The target is a LysR family transcriptional regulator from Pseudomonadota, possibly a single domain of the full protein. Its site is a largely helical surface on which hydrophobic side chains lie among a few polar and charged ones.

Target sequence: MFDPRLLRAFVTIFESGSFTAAADKLHLTQSTISQQLARLEESVGHSLIDRTARPLQLTASGEYLIGYAQRILTLQQEAEAVLKDPAGSIPIP

The starting design, a 63-residue minibinder, has the sequence: MSTEEDEDDYIFDRVEREFKRALRFYPKRGTPDALIDILFDLLDQMYDAVIRAVERKAEREEN

Predicted structure:
């Protein structure tokens, strides 16, 4: 079953530019966010972020995945908004 | 006209439409668990499609 925390870790690391900044933003330890990324990479069967690169770089697989991951997370956020405020007006995109 | 590349986008576009339709069908329901189940099933479909697409792309680069 799909675990959205893994995609969230990947996207946040990319957008923040570092594991430390991403851990801060998600209120996780660096060890936890690194483990979440590793689980996603294991699920994909390929590395997504080159951890030895300075600055951090996506691998080719990471470059392909990032756009889809961002779309999936946006849909999840829209669903969360509906579930929190079902009586409110929900914009249709 | 690249149907191969468009196939991934078509799958995502179709699932995204179904996702938004599910949100529209269940606005004021007192059963958020049912809506959550539908949304996660759709997210699972998108996730699985992406995993396969990444695997195909990585194999081509090895060539």
């Amino acid at each position: 079953m799909f675990d959205p925390r893994l995609l969230r870790a990947f996207v946040t690391i990319f957008e923040s530019g570092s594991f430390t900044a991403a851990a801060d933003k998600l209120h996780l330890t660096q060890s936890t966010i690194s483990q979440q990324l590793a689980r996603l990479e294991e699920s994909v069967g390929h590395s997504l972020i080159d951890r030895t690169a300075r600055p951090l770089q996506l691998t080719a697989s990471g470059e392909y995945l990032i756009g889809y991951a961002q779309r999936i997370l946006t849909l999840q956020q829209e669903a969360e908004a509906v579930l929190k405020d079902p009586a409110g007006s929900i914009p249709i995109p | 006209m690249s149907t191969e590349e468009d196939e991934d986008d078509y799958i995502f576009d179709r699932v995204e439409r179904e996702f938004k339709r599910a949100l529209r069908f269940y606005p004021k329901r007192g059963t958020p668990d049912a809506l959550i189940d539908i949304l996660f099933d759709l997210l699972d479909q998108m996730y699985d499609a992406v995993i396969r697409a990444v695997e195909r792309k990585a194999e081509r680069e090895e060539n």

All structures and outcomes described here are computed predictions, not measurements. The binder meets the target with two helices joined by a loop. Helix 1 lies along the target from Tyr64 to Val82, while helix 2 follows the same stretch and also reaches Phe2, Leu7 and the region from Leu40 to His46. Each mutant is made from, and compared with, the current lead, initially the starting design.

The first mutant carries V54H. Binder Val54, in helix 2, rests against target Val44, Ser61 and Leu65. The likely effect of V54H is that binding gets much weaker, and the mutation is dropped. The mutant has no reliable pose, so its contacts are unknown. A larger, polar ring probably fits poorly in a mostly hydrophobic space that suits valine.

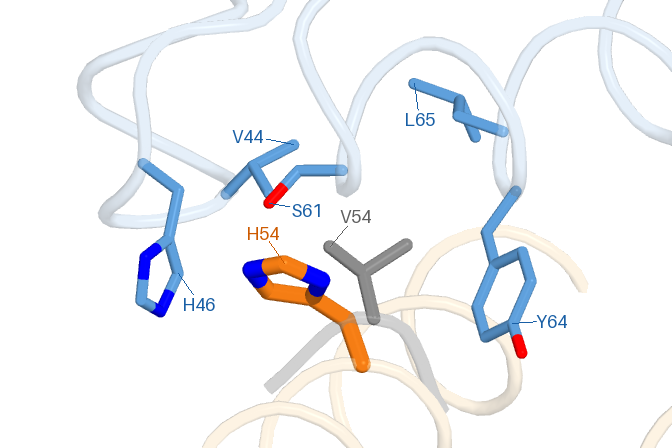
V54H beside target Val44, His46, Ser61, Tyr64 and Leu65, with the old side chain in gray, the new one in orange and target residues in blue. Each close-up shows one of several predicted models, with close polar atoms joined by dashes; the text goes by what most predictions agree on, which may be fewer bonds.

F12K replaces a helix 1 phenylalanine that lies against target Tyr68, Arg71 and Ile72. Carrying F12K, the binder is predicted to attach less firmly, and the starting design remains the current lead. The complex cannot be modelled with confidence. Lysine gives up a broad aromatic surface and would bring a positive charge close to Arg71, and either could explain the loss.

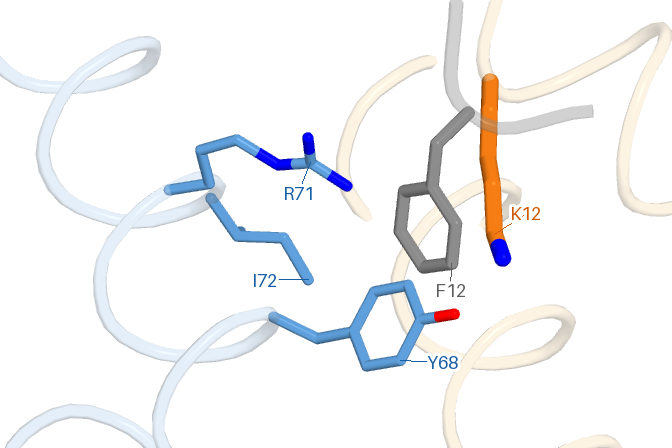
F12K with target Tyr68, Arg71 and Ile72.

D8K and F19V are made together in helix 1. Binder Asp8 forms a hydrogen bond with target Tyr64, and binder Phe19 covers target Leu75 and Ala79. Following these mutations, the complex is predicted to be less stable, and neither is kept. No dependable pose emerges. Charge reversal may break the hydrogen bond, and valine may be too short to cover the hydrophobic patch, but the two effects cannot be separated.

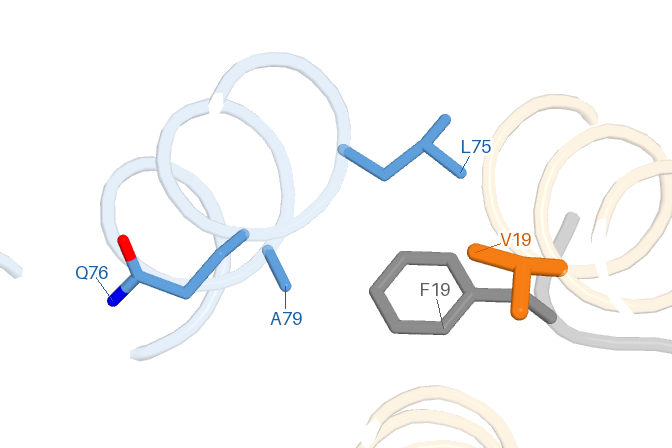
F19V with target Leu75, Gln76 and Ala79.

The next mutant combines T3P and L23K, both in helix 1. Binder Thr3 makes no lasting contact with the target, whereas binder Leu23 touches target Glu78, Ala79 and Val82. The predicted interface is better than that of the current lead, and both mutations are carried forward. Pro3 stays clear of the target, while Lys23 forms a salt bridge with Glu78. Binder Pro32, Ile36 and Phe40 gain contacts with target Pro86, Val82 and Ala79, respectively, and binder Ala53 leaves target Tyr64. The charge pairing is a plausible source of the gain, although a contribution from Pro3 cannot be excluded.

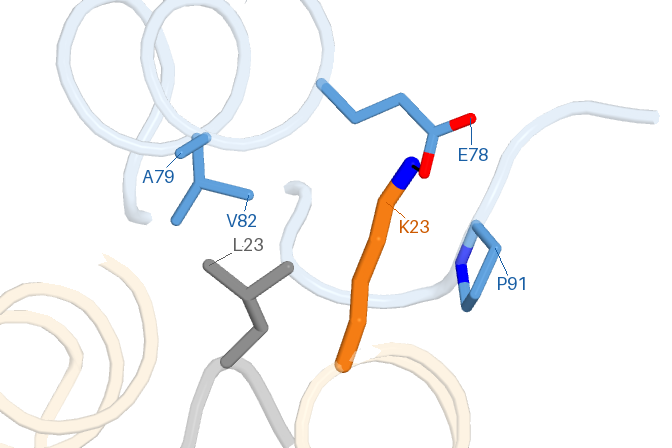
L23K with target Glu78, Ala79, Val82 and Pro91.

E61D shortens an acidic side chain near the end of helix 2, where binder Glu61 only grazes target Ala60. The mutation makes predicted binding stronger, and this mutant becomes the current lead. Asp61 makes the same marginal contact, so the contacts do not explain the improvement.

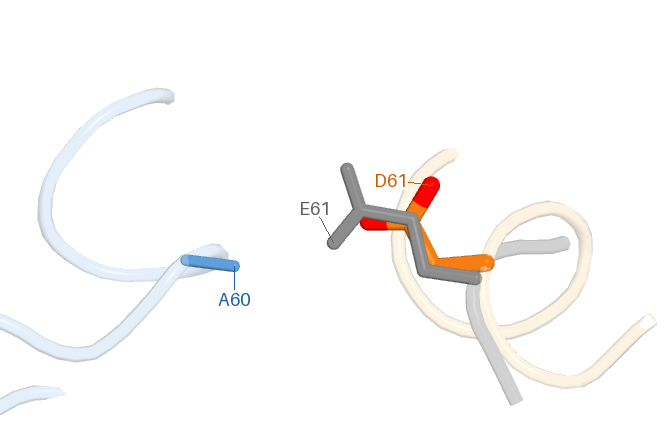
E61D with target Ala60.

P27I falls in the binder's loop, where Pro27 has no consistent contact with the target. Its likely effect is that binding gets much weaker, and the proline is retained. Ile27 finds no steady partner either. Elsewhere, binder Phe12 loses target Arg71, and binder Asp44 loses both its contact with target Met1 and its hydrogen bond to the Phe2 backbone. Proline restricts the backbone, so it may help the loop hold the two helices in position.

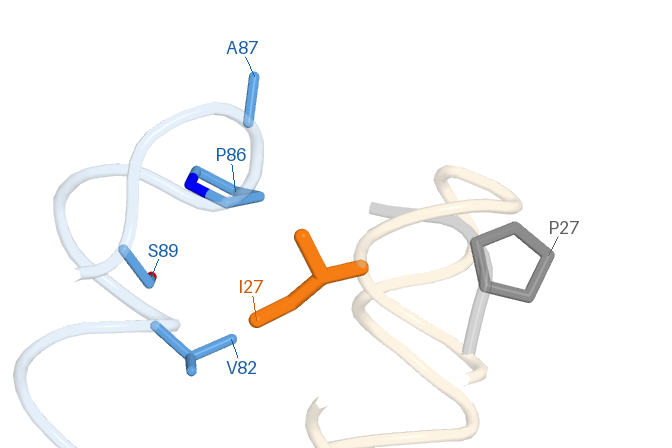
P27I, with the old binder laid onto the new pose, near target Val82, Pro86, Ala87 and Ser89.

M46Y alters the middle of helix 2, where binder Met46 sits against target Ile72 and Leu75. With this mutation the binder is expected to attach less firmly, and it is not adopted. Tyr46 keeps Ile72 but exchanges Leu75 for Tyr68. Binder Ala53 and Val54 gain contact with target Tyr64, while binder Glu5, Asp9 and Phe12 lose their links to target Tyr64, Tyr68 and Arg71, respectively. The rigid ring seems to unsettle helix 1 in a space that flexible methionine fills more easily.

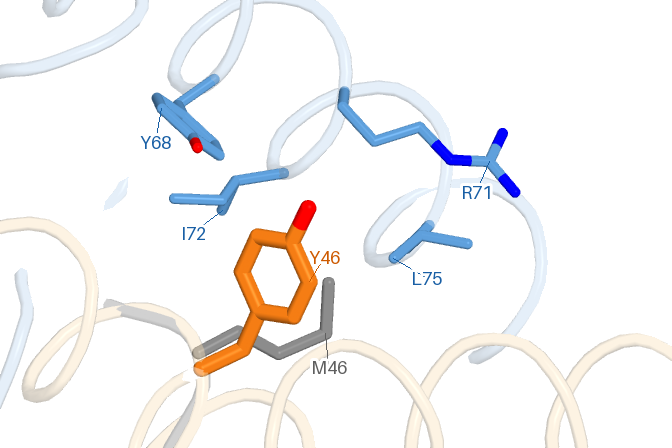
M46Y with target Tyr68, Arg71, Ile72 and Leu75.

Y47F removes the hydroxyl from binder Tyr47, a helix 2 residue that contacts target Phe2, Leu7 and Leu40. Following Y47F, the modelled complex is less stable, and the tyrosine stays. Phe47 touches the same residues, so packing does not account for the difference. The hydroxyl bonds to target Ser43 in the starting design and may matter here too, although that bond is not seen in the current lead.

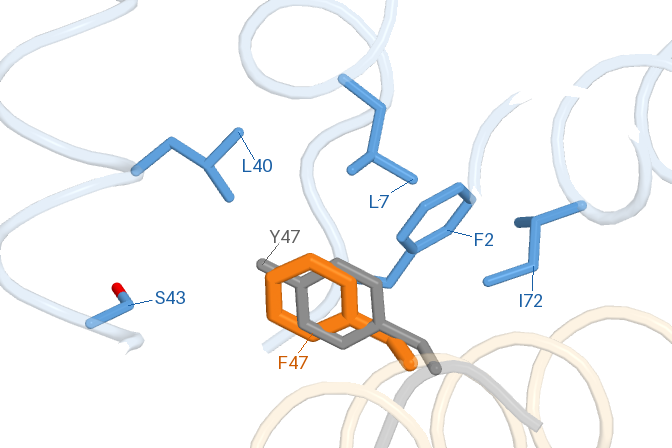
Y47F with target Phe2, Leu7, Leu40, Ser43 and Ile72.

A58M lengthens a side chain late in helix 2, where binder Ala58 meets target His46. The resulting interface is likely much worse than that of the current lead, and the mutation is set aside. Met58 keeps His46 and adds Ser61, while binder Ile51 gains target Ser43. These extra contacts bring no predicted benefit, perhaps because the helix has little room for a long side chain here.

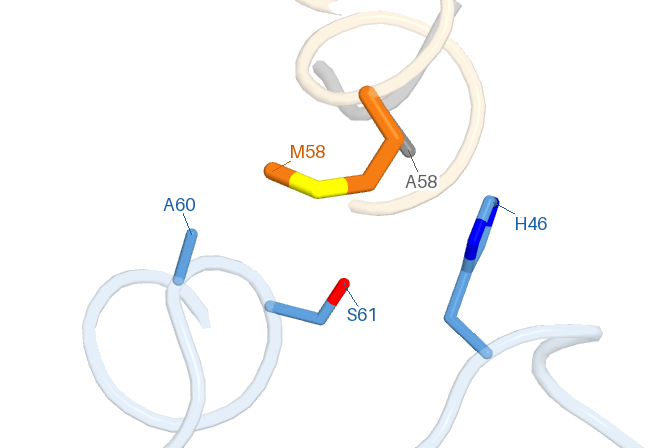
A58M with target His46, Ala60 and Ser61.

P27I is next paired with L39M. Binder Pro27 has no steady target partner, and binder Leu39, in helix 2, contacts target Ala79 and Val82. The pair makes predicted binding weaker, and neither mutation is kept. Ile27 brushes target Ser89 and Pro91, and Met39 holds only Ala79. Binder Tyr26 picks up target Val82 and binder Ile51 picks up target Ser43, while binder Val54 loses target Ser61. The penalty is smaller than for P27I alone, so the missing proline could account for it, and L39M cannot be judged harmful on this evidence.

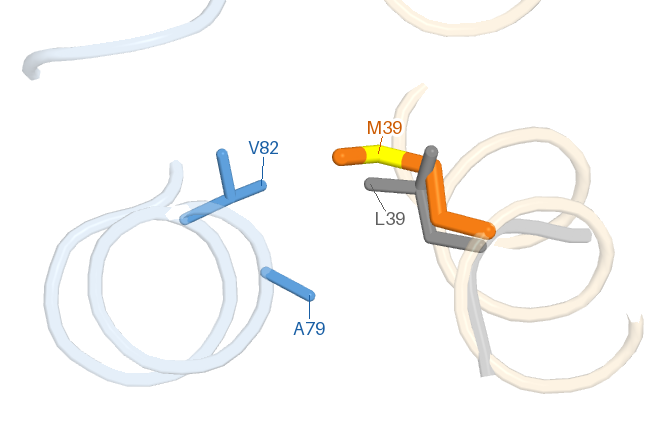
L39M with target Ala79 and Val82.

P32E changes the start of helix 2, where binder Pro32 rests on target Pro86. The likely effect is that binding gets much weaker, and the current lead is unchanged. Glu32 still touches Pro86, but binder Phe12 loses target Arg71 and binder Asp44 loses target Met1. Both contacts also disappear with P27I alone, which suggests that the two prolines help set the arrangement of the helices.

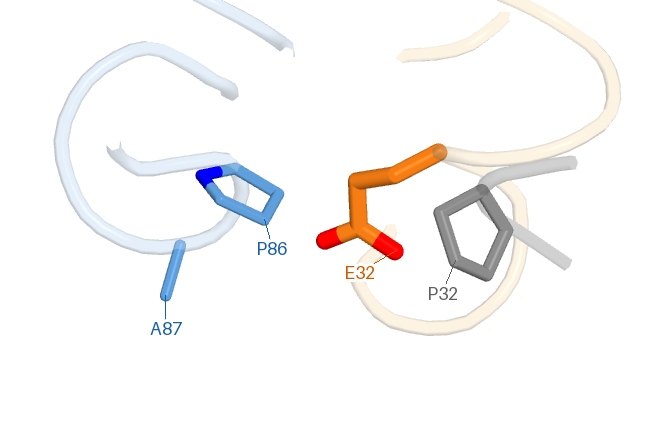
P32E with target Pro86 and Ala87.

E5R and L43F are introduced together. Binder Glu5, in helix 1, lies against target Tyr64, and binder Leu43, in helix 2, contacts target Phe2, Leu75 and Gln76. Carrying both, the binder is predicted to attach far less firmly, and both are discarded. The pose is too uncertain to assign contacts. Phenylalanine may crowd the center of the interface, or arginine may disturb the acidic start of helix 1, but neither is tested alone.

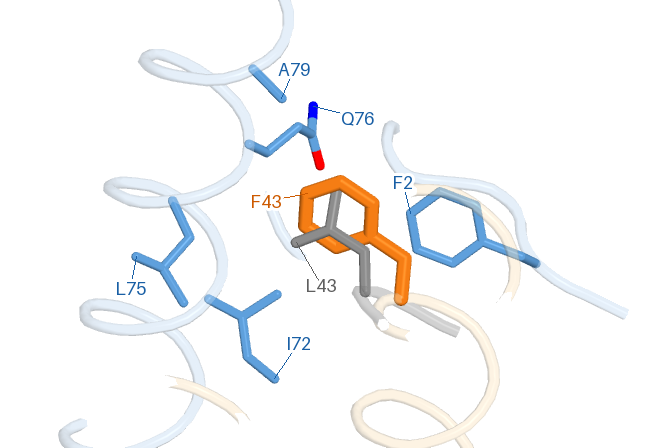
L43F with target Phe2, Ile72, Leu75, Gln76 and Ala79.

V50A trims a helix 2 side chain that touches target Tyr68 and Ile72. Following V50A, the complex is predicted to be much more stable, and the mutant becomes the current lead. Ala50 contacts only Tyr68. Binder Ala53 now also reaches Tyr68, binder Phe40 gains target Glu80, and binder Arg60 forms a hydrogen bond with target Tyr64, while binder Glu16 loses target Leu75. The smaller residue probably lets helix 2 settle more closely around Tyr68, with benefits along its length.

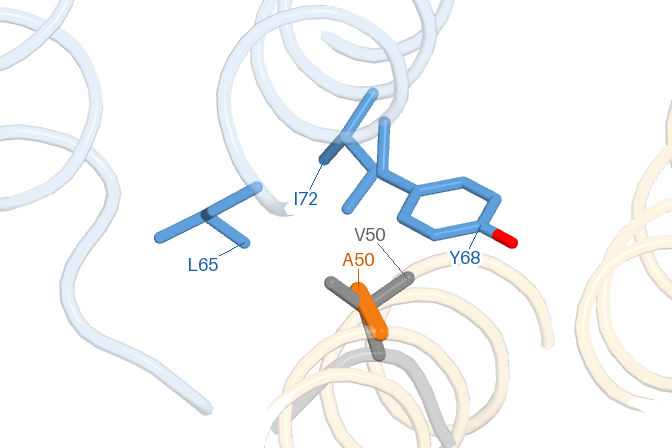
V50A with target Leu65, Tyr68 and Ile72.

D44Q replaces the helix 2 aspartate that touches target Met1 and forms a hydrogen bond with the backbone of target Phe2. The predicted interface is much worse than that of the current lead, and the aspartate is kept. Gln44 preserves the hydrogen bond but rests on Phe2 instead of Met1. Binder Asp8 and Arg60 both lose their hydrogen bonds to target Tyr64, and binder Phe40 loses target Glu80. A longer side chain may shift the binder in order to keep the backbone bond, and the lost charge may also matter near the target's amino terminus.

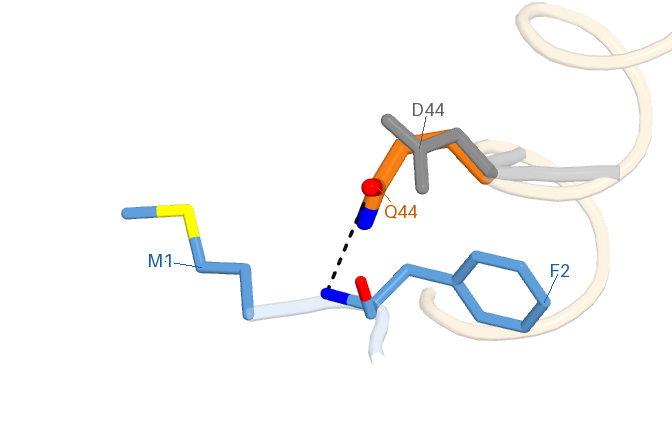
D44Q with target Met1 and Phe2.

Y47F is now tested in the lead that carries Ala50, where binder Tyr47 contacts target Phe2 and Leu7 and forms a hydrogen bond with target Ser43. Here it makes predicted binding much weaker, and it is again dropped. Phe47 touches Phe2, Leu7 and Leu40 but cannot bond to Ser43, and binder Glu5 and Arg60 lose their contacts with target Tyr64. The hydroxyl appears useful in both backgrounds, and more so where its hydrogen bond is evident.

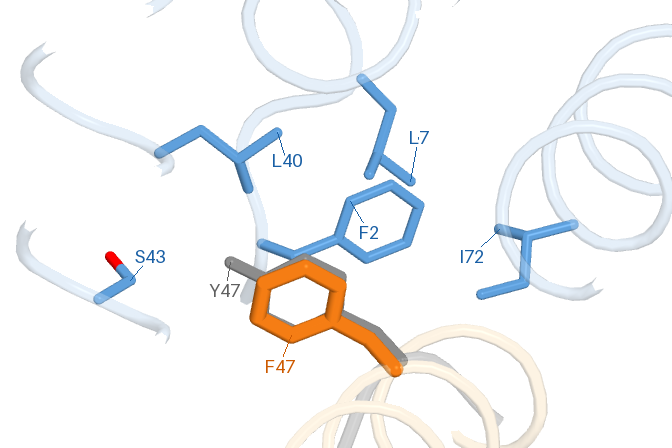
Y47F with target Phe2, Leu7, Leu40, Ser43 and Ile72.

A58M is also repeated in this background, where binder Ala58 still meets target His46. Its likely effect is that binding gets weaker, and the alanine stays. Met58 spreads across target His46, Ala60, Ser61 and Tyr64, and binder Asp61 gains packing and a hydrogen bond with Tyr64. However, binder Glu5 loses its contact with Tyr64, binder Asp8 loses its hydrogen bond to it, and binder Phe40 loses target Glu80. Both tests suggest that added bulk here disturbs the fit more than its new contacts repay.

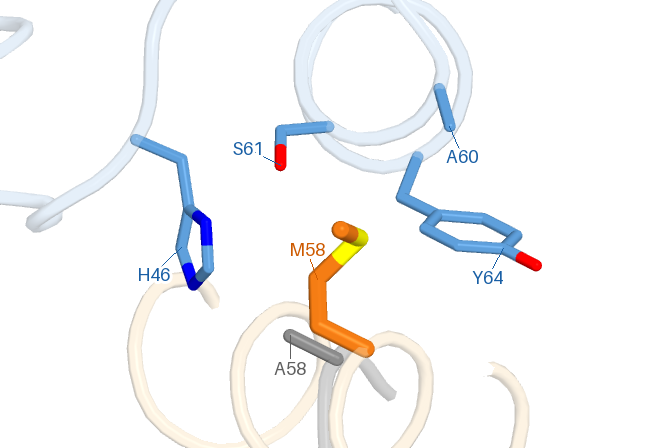
A58M with target His46, Ala60, Ser61 and Tyr64.

The best design overall carries T3P, L23K, V50A and E61D. Its interface is modelled with confidence, and its predicted binding is much stronger than that of the starting design.

Final sequence: MSPEEDEDDYIFDRVEREFKRAKRFYPKRGTPDALIDILFDLLDQMYDAAIRAVERKAERDEN

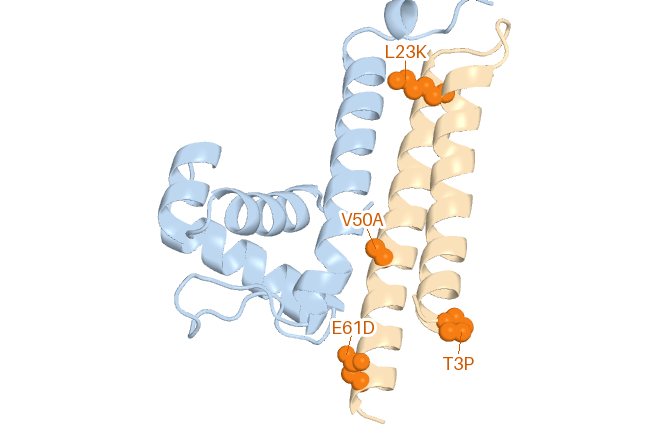
The whole final complex, with the target in pale blue, the binder in pale orange and the side chains that differ from the start as orange spheres.

Against this target, the predictions favor a closely fitted hydrophobic center with polar contacts around it. On helix 1, they favor an aromatic residue at binder position 12 over target Tyr68, Arg71 and Ile72. On helix 2, they favor flexible methionine at 46 against target Ile72 and Leu75, tyrosine at 47 with its hydroxyl available to target Ser43, and compact valine at 54 against target Val44 and Leu65. Alanine is preferred at 50, facing target Tyr68, and at 58, facing target His46. Binder Phe19 and Leu43 complete the cover of target Leu75, though their replacements are tested only in pairs.

At the edges, the predictions favor a short acidic residue at binder position 44 for the target's amino terminus and, less certainly, lysine at 23 opposite target Glu78. The best design also pairs binder Asp13 and Glu16 with target Arg71, and forms hydrogen bonds from binder Asp8 and Arg60 to target Tyr64. Aspartate is preferred to glutamate at 61 for no evident structural reason. The changes that the predictions disfavor are added bulk along the contact face of helix 2, charged or polar replacements at 12 and 54, removal of the Tyr47 hydroxyl, and loss of the prolines at 27 and 32.